Student: The target is the single-stranded DNA-binding protein of Chryseobacterium artocarpi: MNISGTLTRDAIVSTTPTGKEVVNFSIAVNDHYRDKDGNRVERTTFIDCAYWVTAKAAEWLVKGLYVQVFGDLSVRAWLDKDGKARAGINFHTWAIDPVGRFGKKEAQTVQASTAQTSKEPVTVGDDDNLPF
The starting minibinder is: SEERLREMIREAVREVLENYEVEDPEEAIYYVSDYLAEKYPEDWPDMSANIIANYFQYDPDVYDFIKDVLYELKQ

The predicted pose of the binder on its target:
Amino acid sequence: MNISGTLTRDAIVSTTPTGKEVVNFSIAVNDHYRDKDGNRVERTTFIDCAYWVTAKAAEWLVKGLYVQVFGDLSVRAWLDKDGKARAGINFHTWAIDPVGRFGKKEAQTVQASTAQTSKEPVTVGDDDNLPF
Amino acid sequence: SEERLREMIREAVREVLENYEVEDPEEAIYYVSDYLAEKYPEDWPDMSANIIANYFQYDPDVYDFIKDVLYELKQ
């Protein structure tokens, strides 16, 4: 599984009681949906990632970096002793790739029927396509 | 140390079984990691319950130990 997002803070290195090192970081994943009234609603999901391969990754995993992470997603929920609900989303990361910016597709994929009237006429030329 | 880790896990599994109906190791790991993060933060510096659970789920030696303890204590 892979997901892409932006680091919310610099990564932290932590150590288990047996001396294993983990690089702990969190990424923000943005998307949107339309509500019942048709309004566009922005949504950000924060995913905690654990990277166990090498602590050296923390040297370049800095706040604001956009990455693609490869691994396994797990979600858990439970009730504590007081009956209070607890939940977590965790990503077991076995590969991290810093992703270059070519965000052209974002501007294109938000294509309303007015996609023909571009928002930034300068660059979106024909690679965006298709006038329609 | 590994001995210290095993002692914490055995204690945590025992506490979890006293308070919850847990059938398998994957479910137990969520409760165990939450317990350890709260009770022994000094042994897990800068590690949330989520990160501890990630360790337990994906380290085969630790996962197998948790499974063995769970089975042992449910008898």
All structures and binding effects here are computed predictions, not measurements.

Is the N54D candidate worse at binding the target than the starting design?

Tutor: No, it is predicted to be better. Binder position 54, in helix 3, lies against target A50 and hydrogen-bonds to target W52 and H92 with either side chain, while its contact with target N90 lapses. A carboxylate may accept those bonds more strongly than an amide. This candidate becomes the parent, the design that further edits build on.

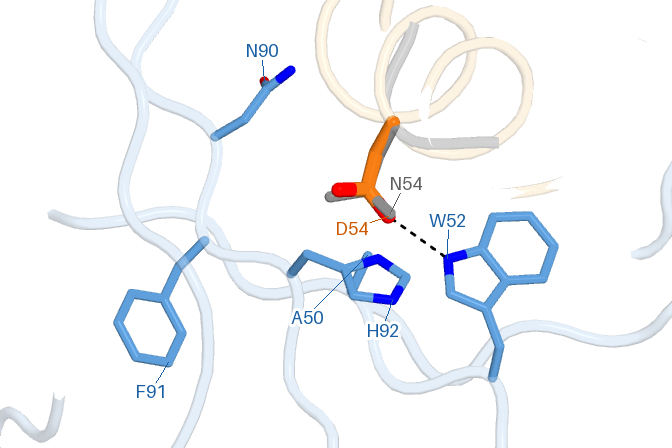
N54D near target A50, W52, N90 and H92, with the old side chain gray, the new one orange and target residues blue. These views use one predicted model apiece and draw its polar contacts as dashes; the description keeps to bonds found in a majority of the models.

Student: Does Y30M weaken or strengthen the binder's grip?

Tutor: Neither; the predicted grip is essentially unchanged. In helix 2, methionine rests against target R76 and W78 just as tyrosine does, so a flexible nonpolar chain seems adequate in this parent, which we keep.

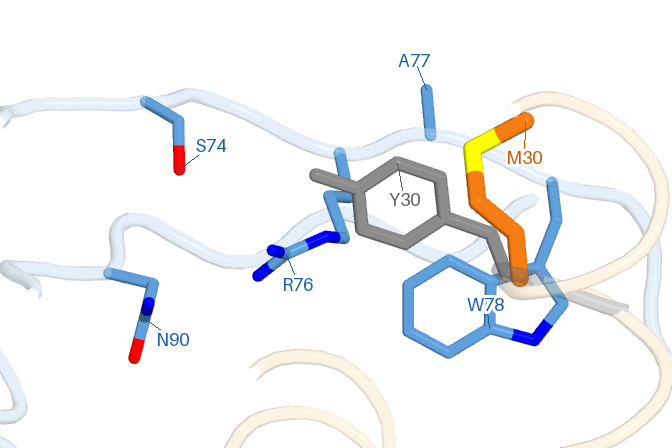
Y30M near target R76 and W78.

Student: Is Y30W a stronger or weaker binder than the parent?

Tutor: Neither, it is modelled as about on par. The larger ring keeps target R76 and W78 and also reaches G88 and N90, but covering more surface brings no evident benefit. Tyrosine stays.

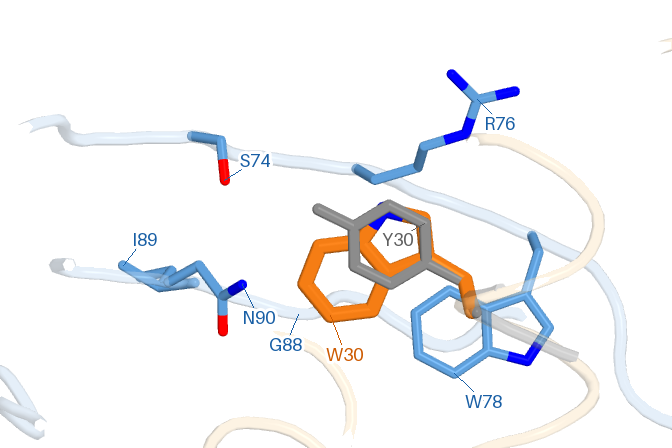
Y30W near target R76, W78, G88 and N90.

Student: Would E23D make the binder better?

Tutor: Probably not; the prediction looks unchanged. Neither acid at this binder loop position makes lasting contact with the target. Nearby, binder E26 gains a salt bridge to target R76, to no clear advantage, so the parent stands.

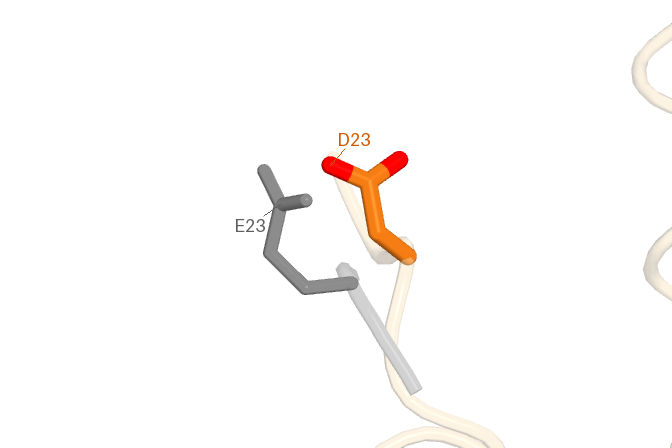
E23D, with no target residue close enough to be drawn.

Student: Would E27D likely compromise the binder's hold?

Tutor: Unlikely; the hold is expected to stay the same. The glutamate in helix 2 only grazes target R76, whereas aspartate forms a salt bridge with it. Exposed charge pairs often gain little over contact with water, which may apply here. The edit is not kept.

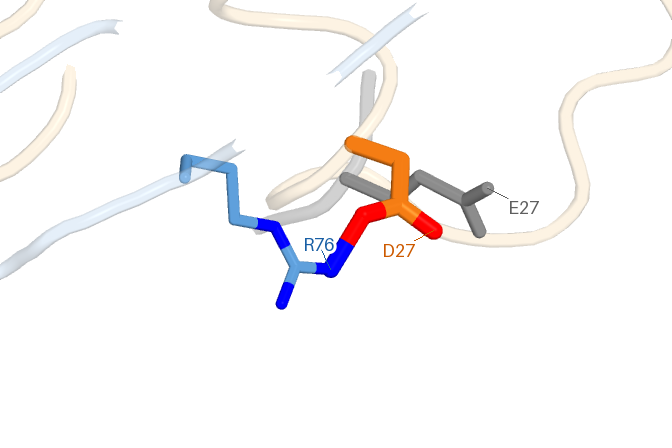
E27D near target R76.

Student: Is W44D worse at binding than the parent?

Tutor: Yes, it is predicted to be far worse. This binder loop tryptophan lies against target T16 and P17, while aspartate merely brushes S14 and T15. Binder L5 and M8 also lose hold of target T18 and P17, and binder P45 loses its backbone hydrogen bond to target S14. The ring probably anchors a nonpolar cluster that a small, charged group cannot support. Tryptophan stays.

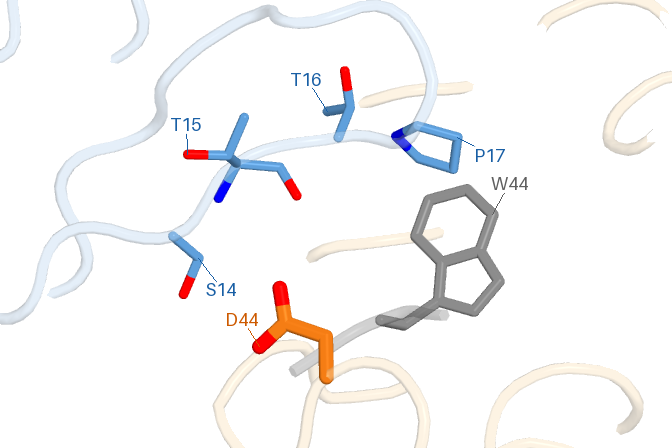
W44D near target S14, T15, T16 and P17.

Student: Does L5F/Y58F weaken or strengthen the grip?

Tutor: It weakens it in the model. Binder position 5, in helix 1, still touches target P17 and T18, and position 58, in helix 3, still touches target H92. Hydrogen bonds even appear elsewhere, so the contacts do not explain the decline. This candidate cannot separate the two edits, and neither is kept.

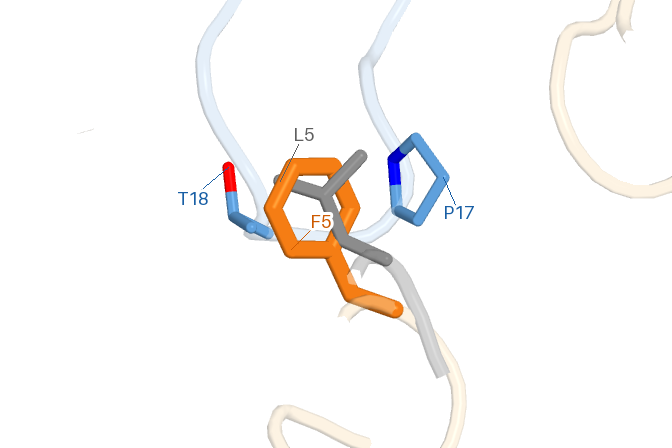
L5F near target P17 and T18.

Student: Is N50K a stronger or weaker binder?

Tutor: Neither, it is predicted to match the parent. In helix 3, the asparagine's contact with target G88 gives way to a salt bridge from lysine to target D48. The cost of ordering and dehydrating a long charged chain may cancel that attraction. We keep asparagine.

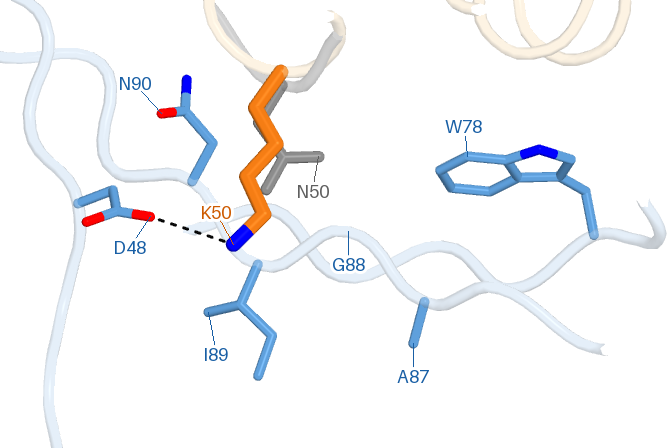
N50K near target D48 and G88.

Student: Would D43E make the binder better?

Tutor: Probably not; computed binding looks unchanged. The loop aspartate skims target T15 and P17, and glutamate skims only P17, so this position seems peripheral. Binder N50 picks up a hydrogen bond to target D48, but the parent remains.

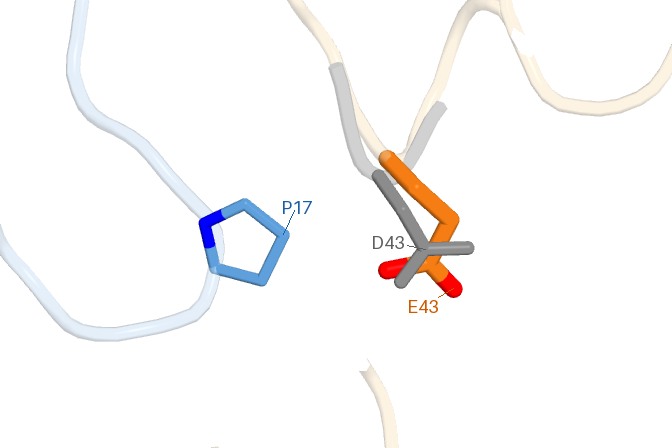
D43E near target P17.

Student: Would Y31I likely compromise the hold?

Tutor: Unlikely; the hold is predicted to tighten. In helix 2, tyrosine touches target W78 and L79, and isoleucine only W78. Around it, binder Y20 trades a hydrogen bond to the target K81 backbone for contact with W78, binder D24 pairs with target R76, and binder Y30 bonds to the target S74 backbone. Although binder P45 loses its bond to target S14, the smaller side chain seems to let its neighbors settle better. This is the new parent.

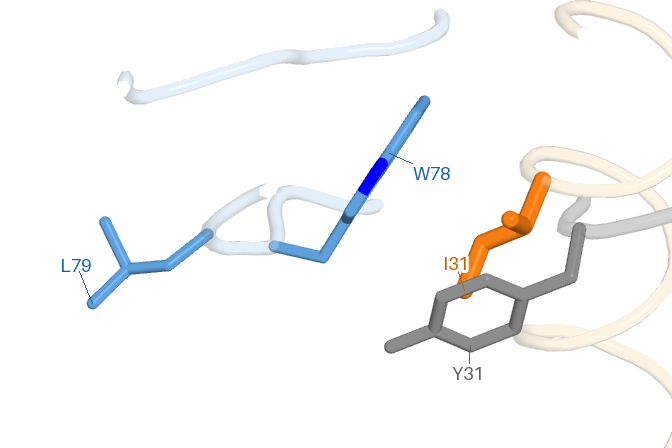
Y31I near target W78 and L79.

Student: Is N19W/N50V worse at binding than this parent?

Tutor: Yes, the prediction is worse. Tryptophan at binder position 19, in helix 1, meets target D80 and K81, where asparagine only grazes K81. In this parent, binder N50 hydrogen-bonds to target D48 and the I89 backbone; valine can do neither and touches target N90 instead. The recently gained contacts of binder Y20 and Y30 also disappear. Losing these interactions could account for the drop, but either edit may be responsible, and both are discarded.

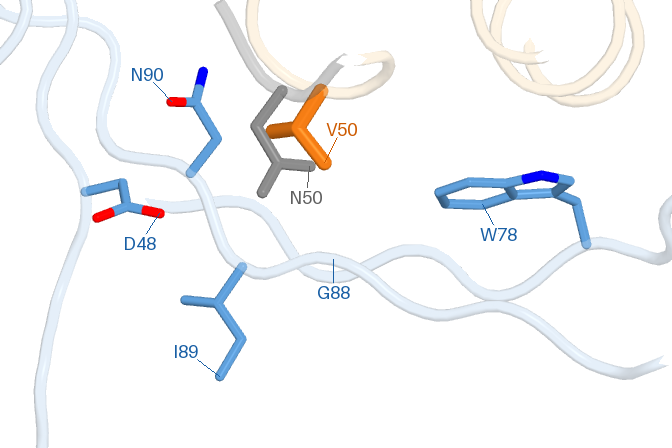
N50V near target D48, I89 and N90.

Student: Does D24Y weaken or strengthen the grip?

Tutor: It weakens it greatly in the prediction. The binder's loop aspartate forms a salt bridge with target R76, and with tyrosine there the binder has no reliable placement on the target. Lost charge, added bulk or a disturbed loop could each be the cause. Aspartate stays.

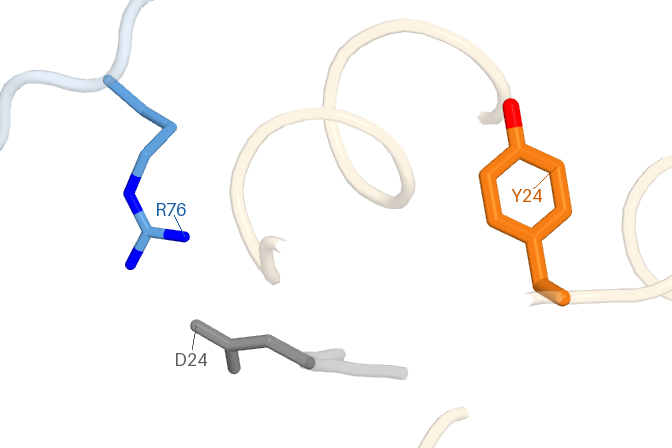
D24Y near target R76, with the candidate laid onto the parent's pose.

Student: Is E27R/Y58K a stronger or weaker binder?

Tutor: Much weaker, as modelled. Binder E27 forms a salt bridge with target R76 in this parent, while arginine finds no lasting partner, plausibly because like charges repel. Lysine at binder position 58 keeps target H92 and pairs with target D72, but binder L5, Y20 and Y30 all lose contacts. The blame cannot be divided between the edits, and neither goes forward.

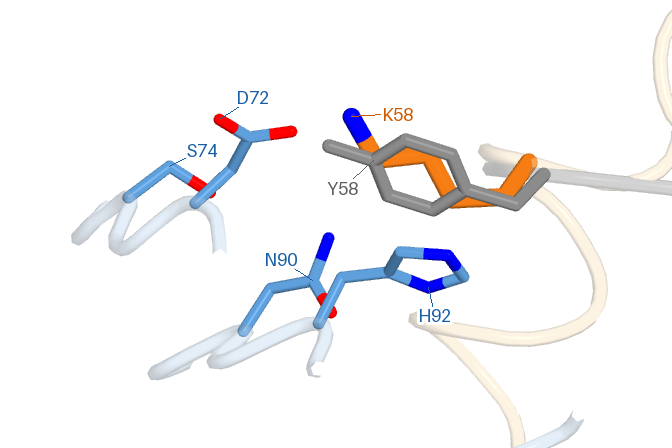
Y58K near target D72 and H92.

Student: Would Y58T make the binder better?

Tutor: Probably not; predicted binding looks worse. Threonine still touches target H92, so no vanished contact accounts for this. A short, branched side chain may cover the histidine less well than a ring does, and it is also a poor helix former. The parent stands.

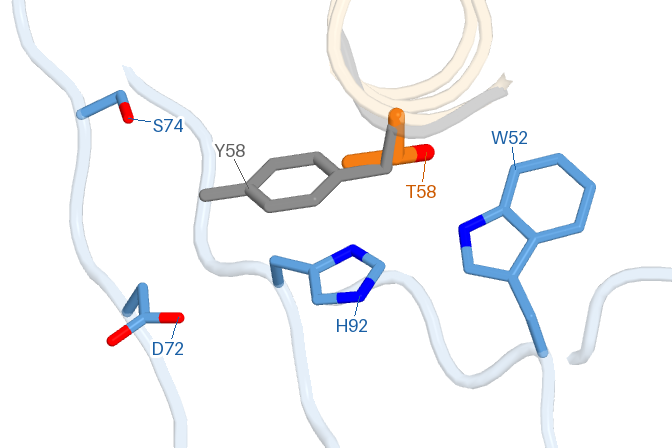
Y58T near target D72 and H92.

Student: Would D34E/W44F likely compromise the hold?

Tutor: Unlikely; the modelled hold tightens. Binder E34, in helix 2, preserves the contact with target W78 and the salt bridge to R86, while binder F44 keeps a ring against target P17. The partners are the same, so the cause is unclear. Glutamate may suit the helix better, or phenylalanine may fit more neatly, but neither is tested alone. Both enter the new parent.

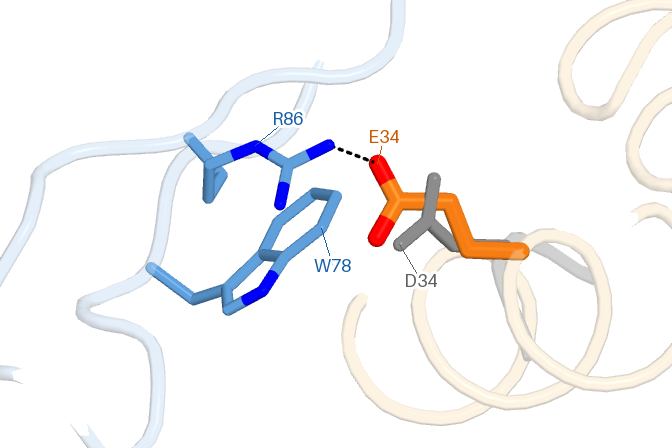
D34E near target W78 and R86.

Student: Is Y58F on its own worse at binding than the parent?

Tutor: No, it is predicted to be equivalent. Both rings lie against target H92, so the hydroxyl appears dispensable. That points toward L5F as the trouble in L5F/Y58F, though the parent has changed since then. Tyrosine stays.

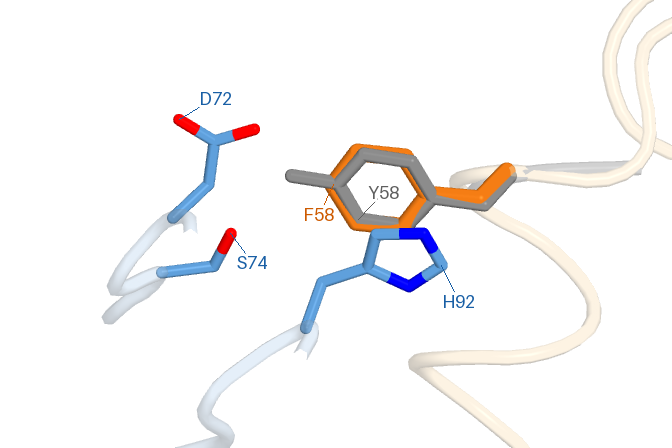
Y58F near target D72 and H92.

Student: Does Y30F weaken or strengthen the grip?

Tutor: It is expected to weaken it. Binder Y30 now hydrogen-bonds to target N90 and the S74 backbone. Phenylalanine still lies against target R76, W78 and G88 but loses both bonds, while binder Q57 gains one to target S74. The hydroxyl therefore seems to matter here. Methionine and tryptophan were tolerated before Y31I, when those bonds had not yet formed. We keep tyrosine.

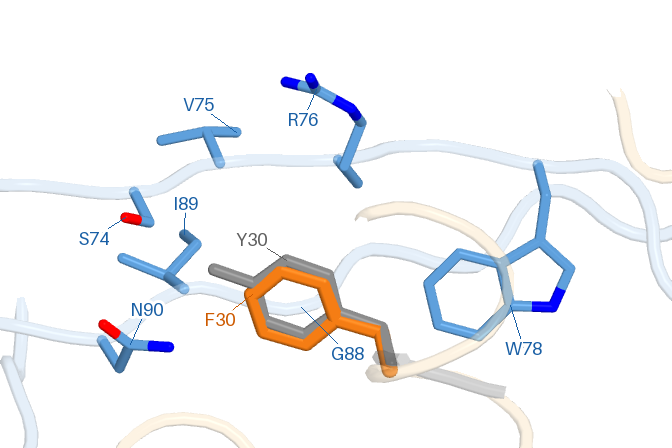
Y30F near target S74, R76, W78 and N90.

Student: Is D43N/D54N a stronger or weaker binder?

Tutor: Far weaker, by prediction. In the parent, binder D43 only skims target P17, while binder D54 hydrogen-bonds to target W52, N90 and H92. With both acids turned into amides, no dependable bound arrangement emerges. Undoing N54D is the likelier cause, given its earlier benefit, but D43N is never tested alone. Neither is kept.

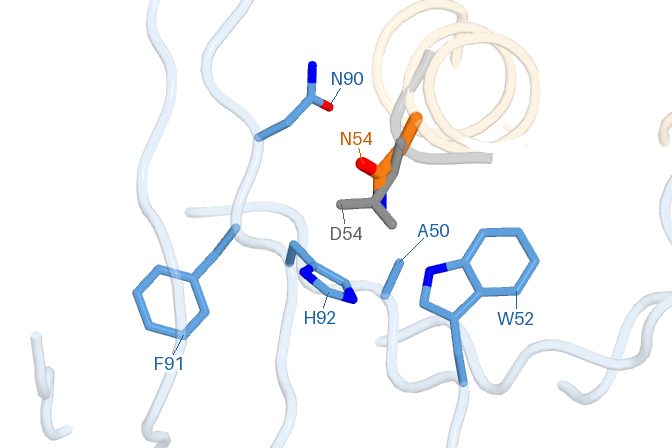
D54N near target A50, W52, N90 and H92.

Student: Which design is best overall?

Tutor: The one carrying Y31I/D34E/W44F/N54D. It is predicted to bind far better than the start, with a confidently modelled interface. Its sequence is: SEERLREMIREAVREVLENYEVEDPEEAIYIVSEYLAEKYPEDFPDMSANIIADYFQYDPDVYDFIKDVLYELKQ

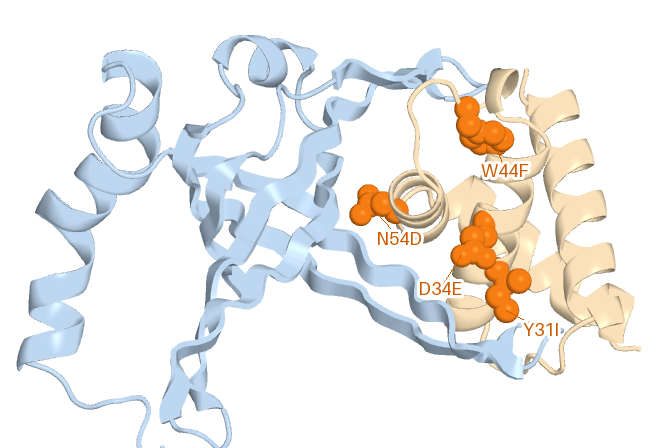
The whole final complex, with the target pale blue, the binder pale orange and side chains that differ from the start as orange spheres.

Student: What does this target want from a binder?

Tutor: The predictions favor complementing three patches. Facing target W52, N90 and H92, they favor aspartate at binder position 54 as a hydrogen-bond acceptor, and an aromatic ring at 58. Binder N50 offers polar contacts to nearby target D48 and I89, although lysine is tolerated in an earlier parent.

Around target R76, W78 and R86, they favor acids at binder positions 24 and 34, and probably 27, with compact, nonpolar isoleucine at 31. Tyrosine at 30 then supplies both a ring and a hydroxyl that reaches target S74 and N90. At target P17, they favor an aromatic residue at binder position 44, probably with leucine retained at 5.

They disfavor aspartate at 44, tyrosine at 24, threonine at 58 and removal of the hydroxyl at 30 once it is bonded. Evidence from paired edits also cautions against a positive charge facing target R76. An extra salt bridge or a larger ring is not enough by itself to improve predicted binding.